# Nanobody substitutions against flagellar protein FliL

Target, FliL from Gammaproteobacteria: MRIANYLLVMLLALTPWAMAEEGTEQGAQSAITDRYGYYGLEPEIVTNYVTDTSRLGYIRVSIELMLEDANNIAIVEHHAPLIRSTIIEILGEQEKEKIQSLTGREEIRRYCFETVNQLLEQEVGQPLLVNLLFTKFLYQ

Starting nanobody, numbered sequentially along the chain: QLQLVESGGGLVQAGGSMRLSCAASGTIRHFTVGWHRQAPGKQRELVANIFWRIINYDDSVKGRFTISRDNTKNTVYLQMNSLKVEDTAVYYCAAKDRPSGEFDYWGQGTQVTVSS

Predicted starting complex, target first:
Amino acid sequence: MRIANYLLVMLLALTPWAMAEEGTEQGAQSAITDRYGYYGLEPEIVTNYVTDTSRLGYIRVSIELMLEDANNIAIVEHHAPLIRSTIIEILGEQEKEKIQSLTGREEIRRYCFETVNQLLEQEVGQPLLVNLLFTKFLYQ
Amino acid sequence: QLQLVESGGGLVQAGGSMRLSCAASGTIRHFTVGWHRQAPGKQRELVANIFWRIINYDDSVKGRFTISRDNTKNTVYLQMNSLKVEDTAVYYCAAKDRPSGEFDYWGQGTQVTVSS
């Protein structure tokens, strides 16, 4: 009656082949290399920007925040209103020449990234982002 | 090219108050703007700066000095209360256009002298 319990334990102990070395190491390496988190600001930003003294332009911008540590997504989500309002204000102060050029848009993107990270550092004690991406940038 | 002009310096007795102003030639909304000071024989040091809603003070002035900004006038103020002789210095307004950058825009400075 107790032989079956020992055989079950022996079978579990005797099935050692490649249990730890094949799956664990490759899985761990894959998990380590895919540690980034992504948070999309929703909804997309639609706001005015400065064109000339008599007209306001419109831009539509989709933002993706890239985090070094996906475990920080909830923290970024908690601060999303601050992040969103900051980006809206930055975009609204830009001149049309900057909005309408590729070099100008990269300068705007980098400024948004640095400003948001500095604000996050003040709020939670560290910068949380490794990038800020414009996944859509349309102007009229 | 952003230009900065300080005003409001002068002579004041210890324990007194003084307000410095820094007028900018253009919008300063997106700049880090602040005050540095240089006492005789000492290195220039940060006093206070403002960037968006972020304000930093040197420990030696915290609670006595208040920095503020009026974006409609492109002006930054330093309210200095409870002044000490050790606050005697040339005060410079400075600005940088990126959070990670250096202060590249400097005023000519205004002398503040605190007498005992």
């Amino acid at each position: 009656m107790r032989i079956a319990n020992y055989l079950l334990v022996m079978l579990l102990a005797l099935t050692p082949w490649a249990m730890a070395e094949e799956g664990t190491e490759q899985g761990a390496q894959s998990a380590i290399t895919d540690r980034y988190g992504y948070y999309g600001l929703e909804p997309e930003i639609v706001t005015n920007y400065v064109t000339d003294t008599s007209r306001l332009g419109y831009i539509r911008v989709s933002i993706e925040l890239m985090l070094e540590d996906a475990n920080n997504i909830a923290i970024v989500e908690h601060h999303a209103p601050l992040i969103r309002s900051t980006i809206i204000e930055i975009l609204g102060e830009q001149e049309k020449e900057k909005i309408q050029s590729l070099t100008g848009r990269e300068e705007i993107r980098r400024y948004c990234f640095e400003t948001v990270n500095q604000l996050l550092e003040q709020e939670v004690g560290q910068p949380l982002l490794v990038n800020l991406l414009f996944t859509k940038f349309l102007y009229q | 090219q952003l230009q900065l002009v300080e005003s409001g310096g002068g002579l004041v007795q210890a324990g007194g108050s003084m307000r410095l102003s820094c007028a900018a030639s253009g919008t300063i909304r997106h700049f880090t703007v602040g005050w540095h000071r240089q006492a005789p024989g000492k290195q220039r040091e940060l006093v206070a700066n403002i960037f968006w809603r972020i304000i930093n003070y040197d420990d030696s002035v915290k609670g006595r000095f208040t920095i503020s900004r009026d974006n409609t006038k492109n002006t930054v103020y330093l309210q200095m209360n409870s002044l000490k002789v050790e606050d005697t210095a040339v005060y410079y307004c400075a600005a940088k256009d990126r959070p990670s950058g250096e202060f590249d825009y400097w005023g000519q400075g205004t002398q503040v002298t605190v007498s005992s």

All structures and effects here come from a model predicting and rating the interface, not from measurement.

## 1. F51→W

In the starting design, the first reference, CDR2 residue F51 rests against target T115 and Q118. Tryptophan is predicted to be very harmful. The model cannot place the variant reliably, perhaps because the larger ring crowds the target helix.

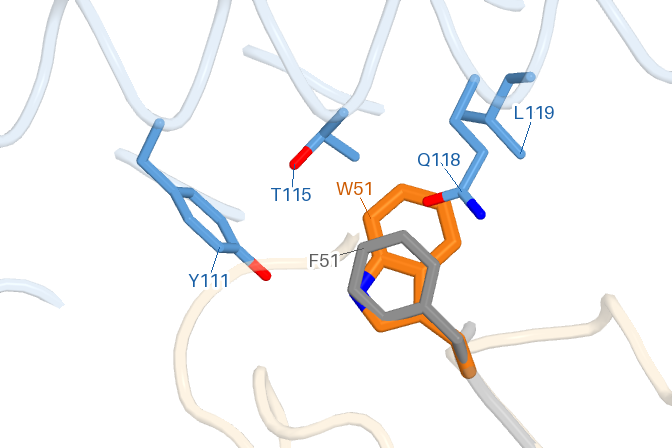
F51→W on the reference pose near target Y111, T115, Q118 and L119, with the old side chain gray, the new one orange and target residues blue. Each close-up shows one of several predicted models, with close polar atoms joined by dashes; only those that persist from model to model count as bonds in the text.

## 2. F51→L

Leucine replaces the same ring beside target T115 and Q118. The substitution is predicted to be beneficial, and this variant becomes the reference.

L51 only grazes target Y111, T115 and Q118. Elsewhere, binder R53 gains a salt bridge to target E89, and the backbone of binder P99 gains a hydrogen bond to target Q118, while binder W52 and I54 lose some packing. A smaller side chain may let the surrounding loops settle more favorably.

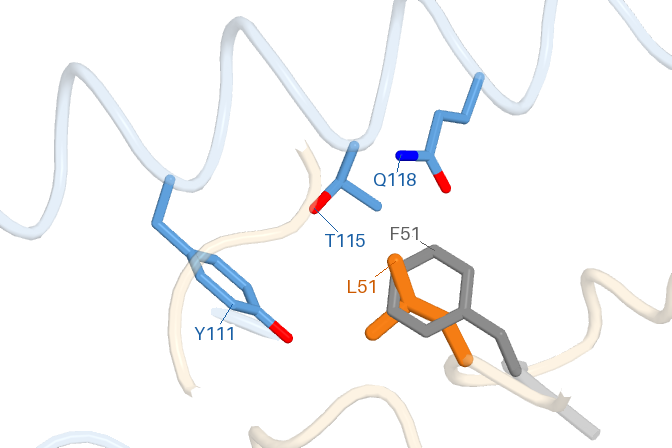
F51→L beside target Y111, T115 and Q118.

## 3. R29→N

R29, in CDR1, lies against target E93 and forms a salt bridge with it. Asparagine is predicted to be neutral, so the reference stands. N29 keeps the packing and hydrogen-bonds to E93, suggesting that the positive charge is dispensable.

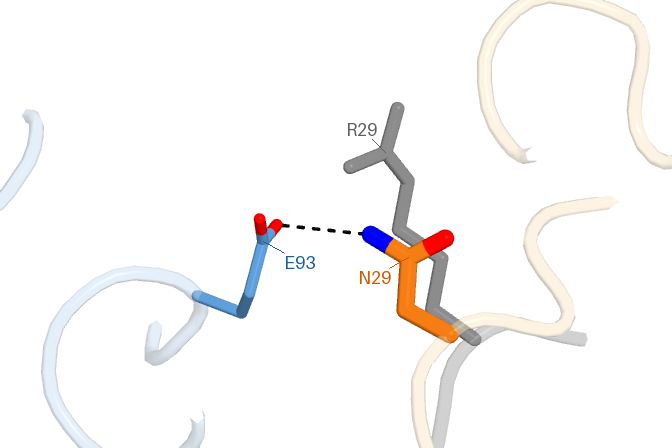
R29→N beside target E93.

## 4. H30→Y

CDR1 residue H30 sits against target E93 and Y111, hydrogen-bonding to the backbone of E93 and, through its own backbone, to Y111. By the model, the tyrosine variant is far less likely to bind. No dependable pose emerges, and the longer ring may not fit here.

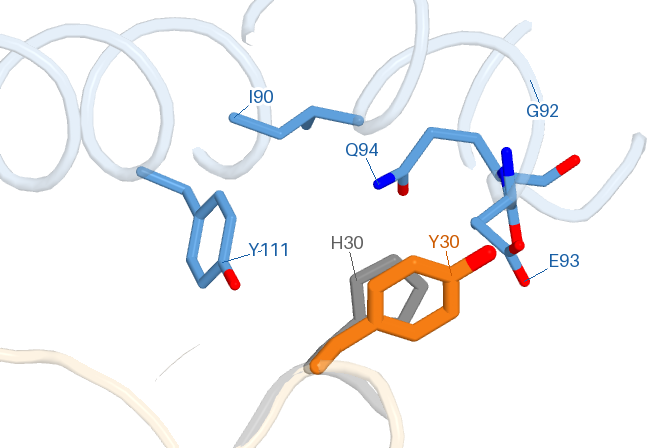
H30→Y on the reference pose near target E93, Q94 and Y111.

## 5. R29→W

Tryptophan replaces the arginine paired with target E93. The predicted effect is strongly deleterious. The binder's placement becomes uncertain. Since asparagine removes the charge without penalty, the rigid, bulky indole is the likelier cause.

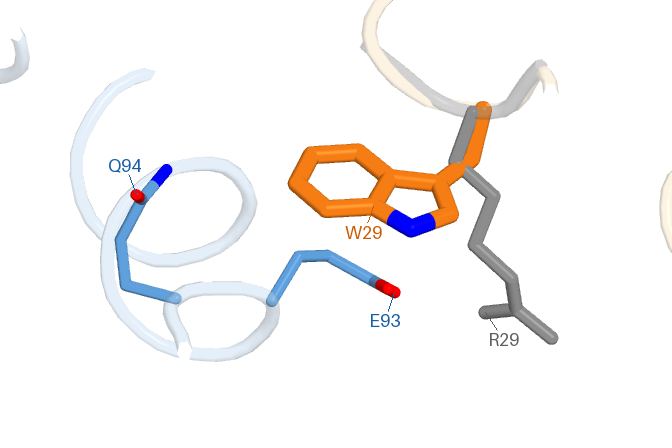
R29→W on the reference pose near target E93 and Q94.

## 6. R29→S

This step trades the same arginine, and its salt bridge to target E93, for a small hydroxyl side chain. Serine is predicted to be harmless but no better, and the reference keeps R29. S29 hardly reaches target E93 or Y111, so avoiding bulk seems to matter more here than making contact.

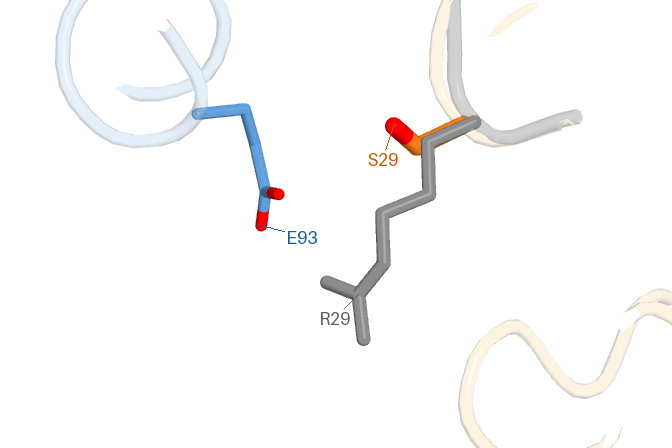
R29→S beside target E93.

## 7. D97→I

D97, in CDR3, makes only glancing contact with target Y111. Isoleucine is predicted to be harmful. Its contact is just as marginal, yet the pose shifts. Direct contacts do not explain the loss, though aspartate may help shape the loop.

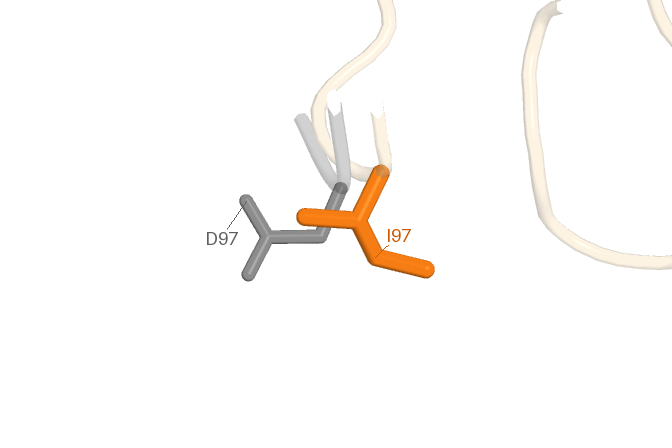
D97→I, with no target residue close enough to draw.

## 8. P99→L

P99, in CDR3, nestles against target Y111 and E114, and its backbone hydrogen-bonds to target Q118. Leucine makes binding much less likely, by the model. The prediction yields no trustworthy complex. Proline's compact ring probably holds a backbone shape that a flexible, longer residue cannot maintain.

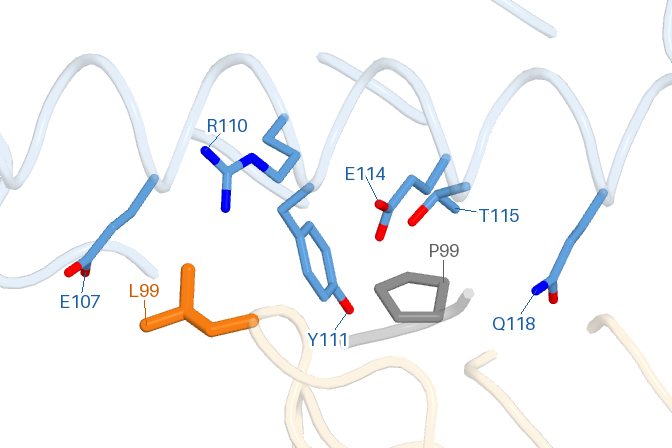
P99→L on the reference pose near target Y111, E114 and Q118.

## 9. R98→E

CDR3 residue R98 forms a salt bridge with target E114 but lies near the like charge of target R110. Reversing its charge is predicted to be deleterious.

E98 pairs with R110 and now faces repulsion from E114, while binder S100 gains a hydrogen bond to E114. Either charge meets both attraction and repulsion, so the contacts alone do not explain the preference for arginine.

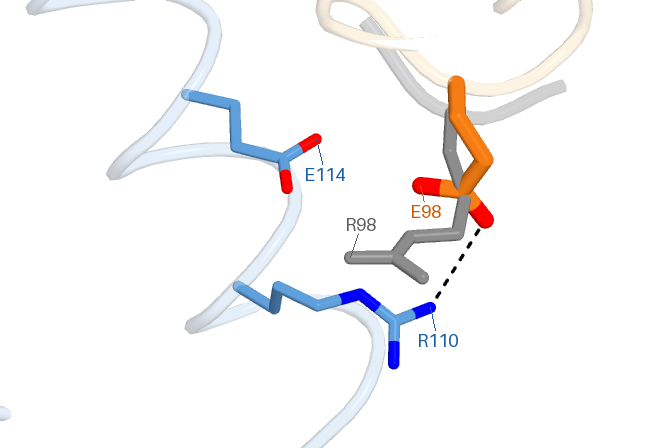
R98→E beside target R110 and E114.

## 10. W52→I

W52, in CDR2, spreads across target E89, I90, E93 and Y111 and hydrogen-bonds to Y111. The model rates the isoleucine variant less likely to bind. I52 retains only the packing against E89 and I90. Hydrophobicity alone appears insufficient, as the indole also offers a broad surface and a hydrogen-bond donor.

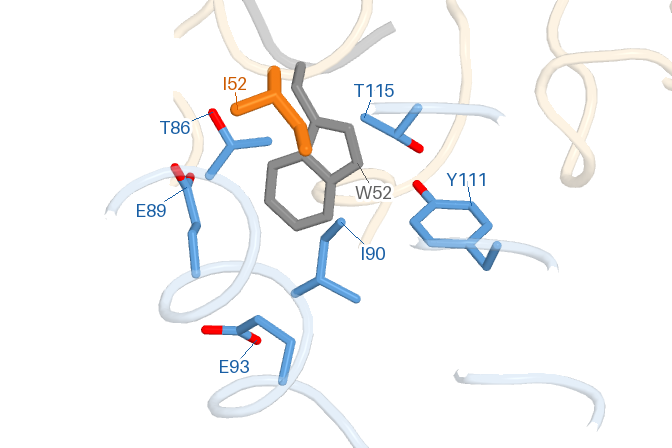
W52→I among target E89, I90, E93 and Y111.

## 11. P99→Y

An aromatic ring replaces the proline that contacts target Y111, E114 and Q118. This substitution is predicted to be severely harmful. The model settles on no convincing arrangement. With both leucine and tyrosine disfavored, the site probably needs proline's small size, its rigidity or both.

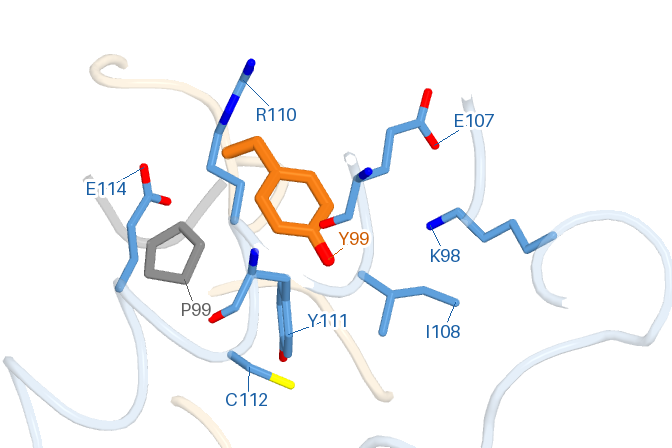
P99→Y on the reference pose near target R110, Y111 and E114.

## 12. I55→Y

I55, in CDR2, just brushes target Q122. Tyrosine is predicted to be helpful and joins L51 in the reference.

The backbone of Y55 hydrogen-bonds to Q122, while binder R98 loses its salt bridge to target E114. Because the new bond uses the main chain, tyrosine may act by adjusting how this stretch of CDR2 lies.

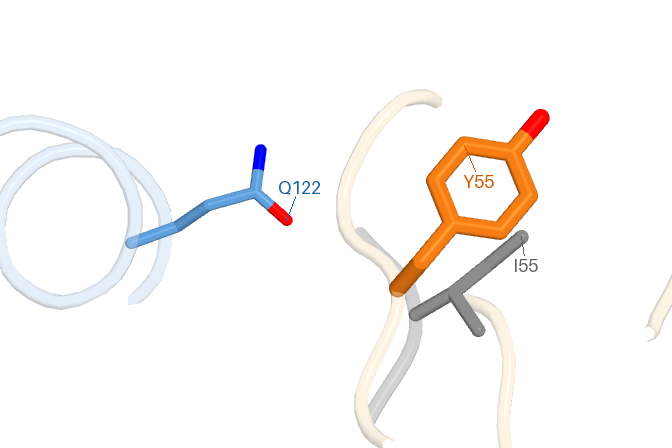
I55→Y beside target Q122.

## 13. H30→Q

In the current reference, binder H30 keeps only its backbone hydrogen bond to target Y111. With glutamine the nanobody is more likely to bind, by the model, and the substitution is carried forward.

Q30 preserves that bond, packs against Y111 and adds a hydrogen bond to Q94 in a target loop. Its slim, flexible amide plausibly reaches a partner that the histidine ring misses.

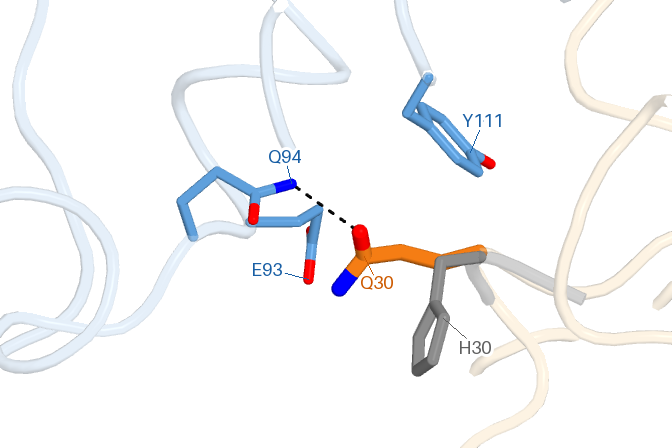
H30→Q beside target E93, Q94 and Y111.

## 14. I54→D

CDR2 residue I54 covers target T115, Q118 and L119. Aspartate is predicted to be highly deleterious. The binder adopts a different pose, leaving D54 at the fringe of target L133, F134 and T135. Burying a charge against the original, partly hydrophobic patch is probably too costly.

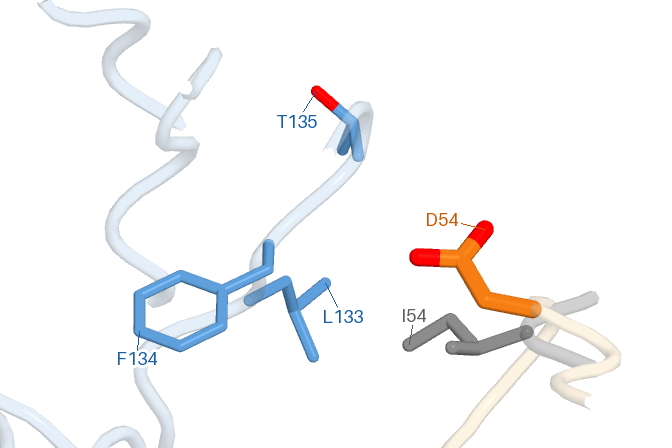
I54→D near target L133, F134 and T135, with the reference binder laid onto the variant's pose.

## 15. Q30→Y

Binder Q30 hydrogen-bonds to target Q94 and both packs and bonds with target Y111. Tyrosine leaves the design much less likely to bind, by the model. As in step 4, no reliable pose is found. The same result in two backgrounds suggests that the ring is too large for this site.

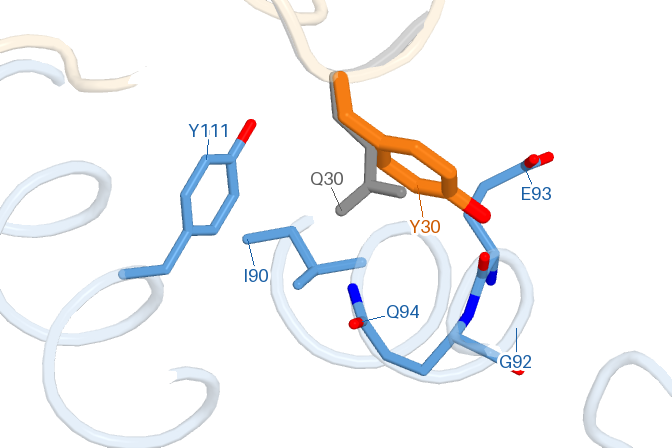
Q30→Y on the reference pose near target E93, Q94 and Y111.

## 16. N56→A

N56, in CDR2, has only faint contact with target Q122. Trimming it to alanine is predicted to be very harmful. A56 makes no consistent contact with the target. So small a change in contacts does not account for the drop, and asparagine may instead support the binder's own loop.

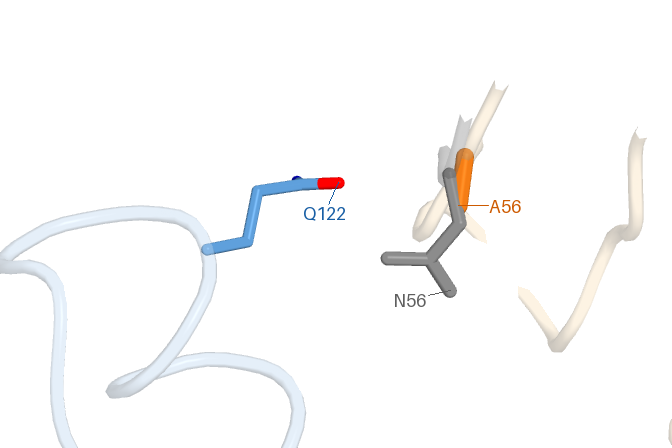
N56→A beside target Q122.

## Final design and what FliL wants

The best design is the reference from step 13, carrying H30→Q, F51→L and I55→Y. By the model it is far more likely to bind than the start, although confidence in its interface is moderate.

Final sequence: QLQLVESGGGLVQAGGSMRLSCAASGTIRQFTVGWHRQAPGKQRELVANILWRIYNYDDSVKGRFTISRDNTKNTVYLQMNSLKVEDTAVYYCAAKDRPSGEFDYWGQGTQVTVSS

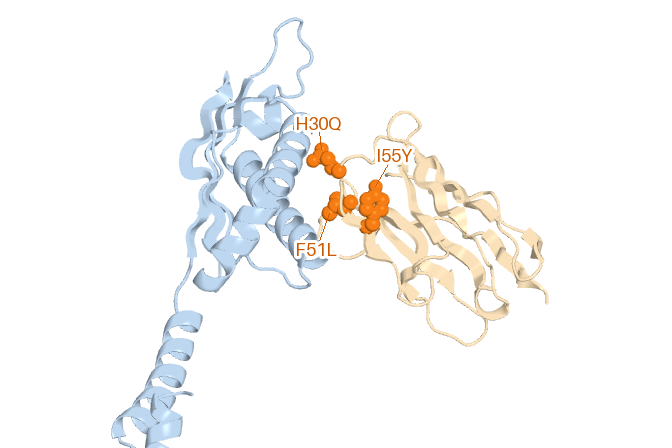
The final complex, with FliL pale blue, the nanobody pale orange and side chains that differ from the start as orange spheres.

On this mostly helical site, the predictions favor a broad aromatic at binder position 52, where tryptophan spans target E89, I90, E93 and Y111. They also favor hydrophobic I54 against target T115, Q118 and L119, and compact P99 against target Y111 and E114.

Around that core, they prefer a flexible amide at binder position 30 to reach target Q94, leucine over an aromatic at 51, and tyrosine at 55, whose backbone bonds to target Q122. Binder R53 pairs with target E89, though no substitution tests it. Binder position 29 accepts arginine or a small polar residue.

The predictions disfavor tryptophan at binder positions 29 and 51, tyrosine at 30, larger residues at 99, and negative charge at 54 or 98. They also favor keeping binder D97 and N56, which appear to matter despite scarcely meeting the target.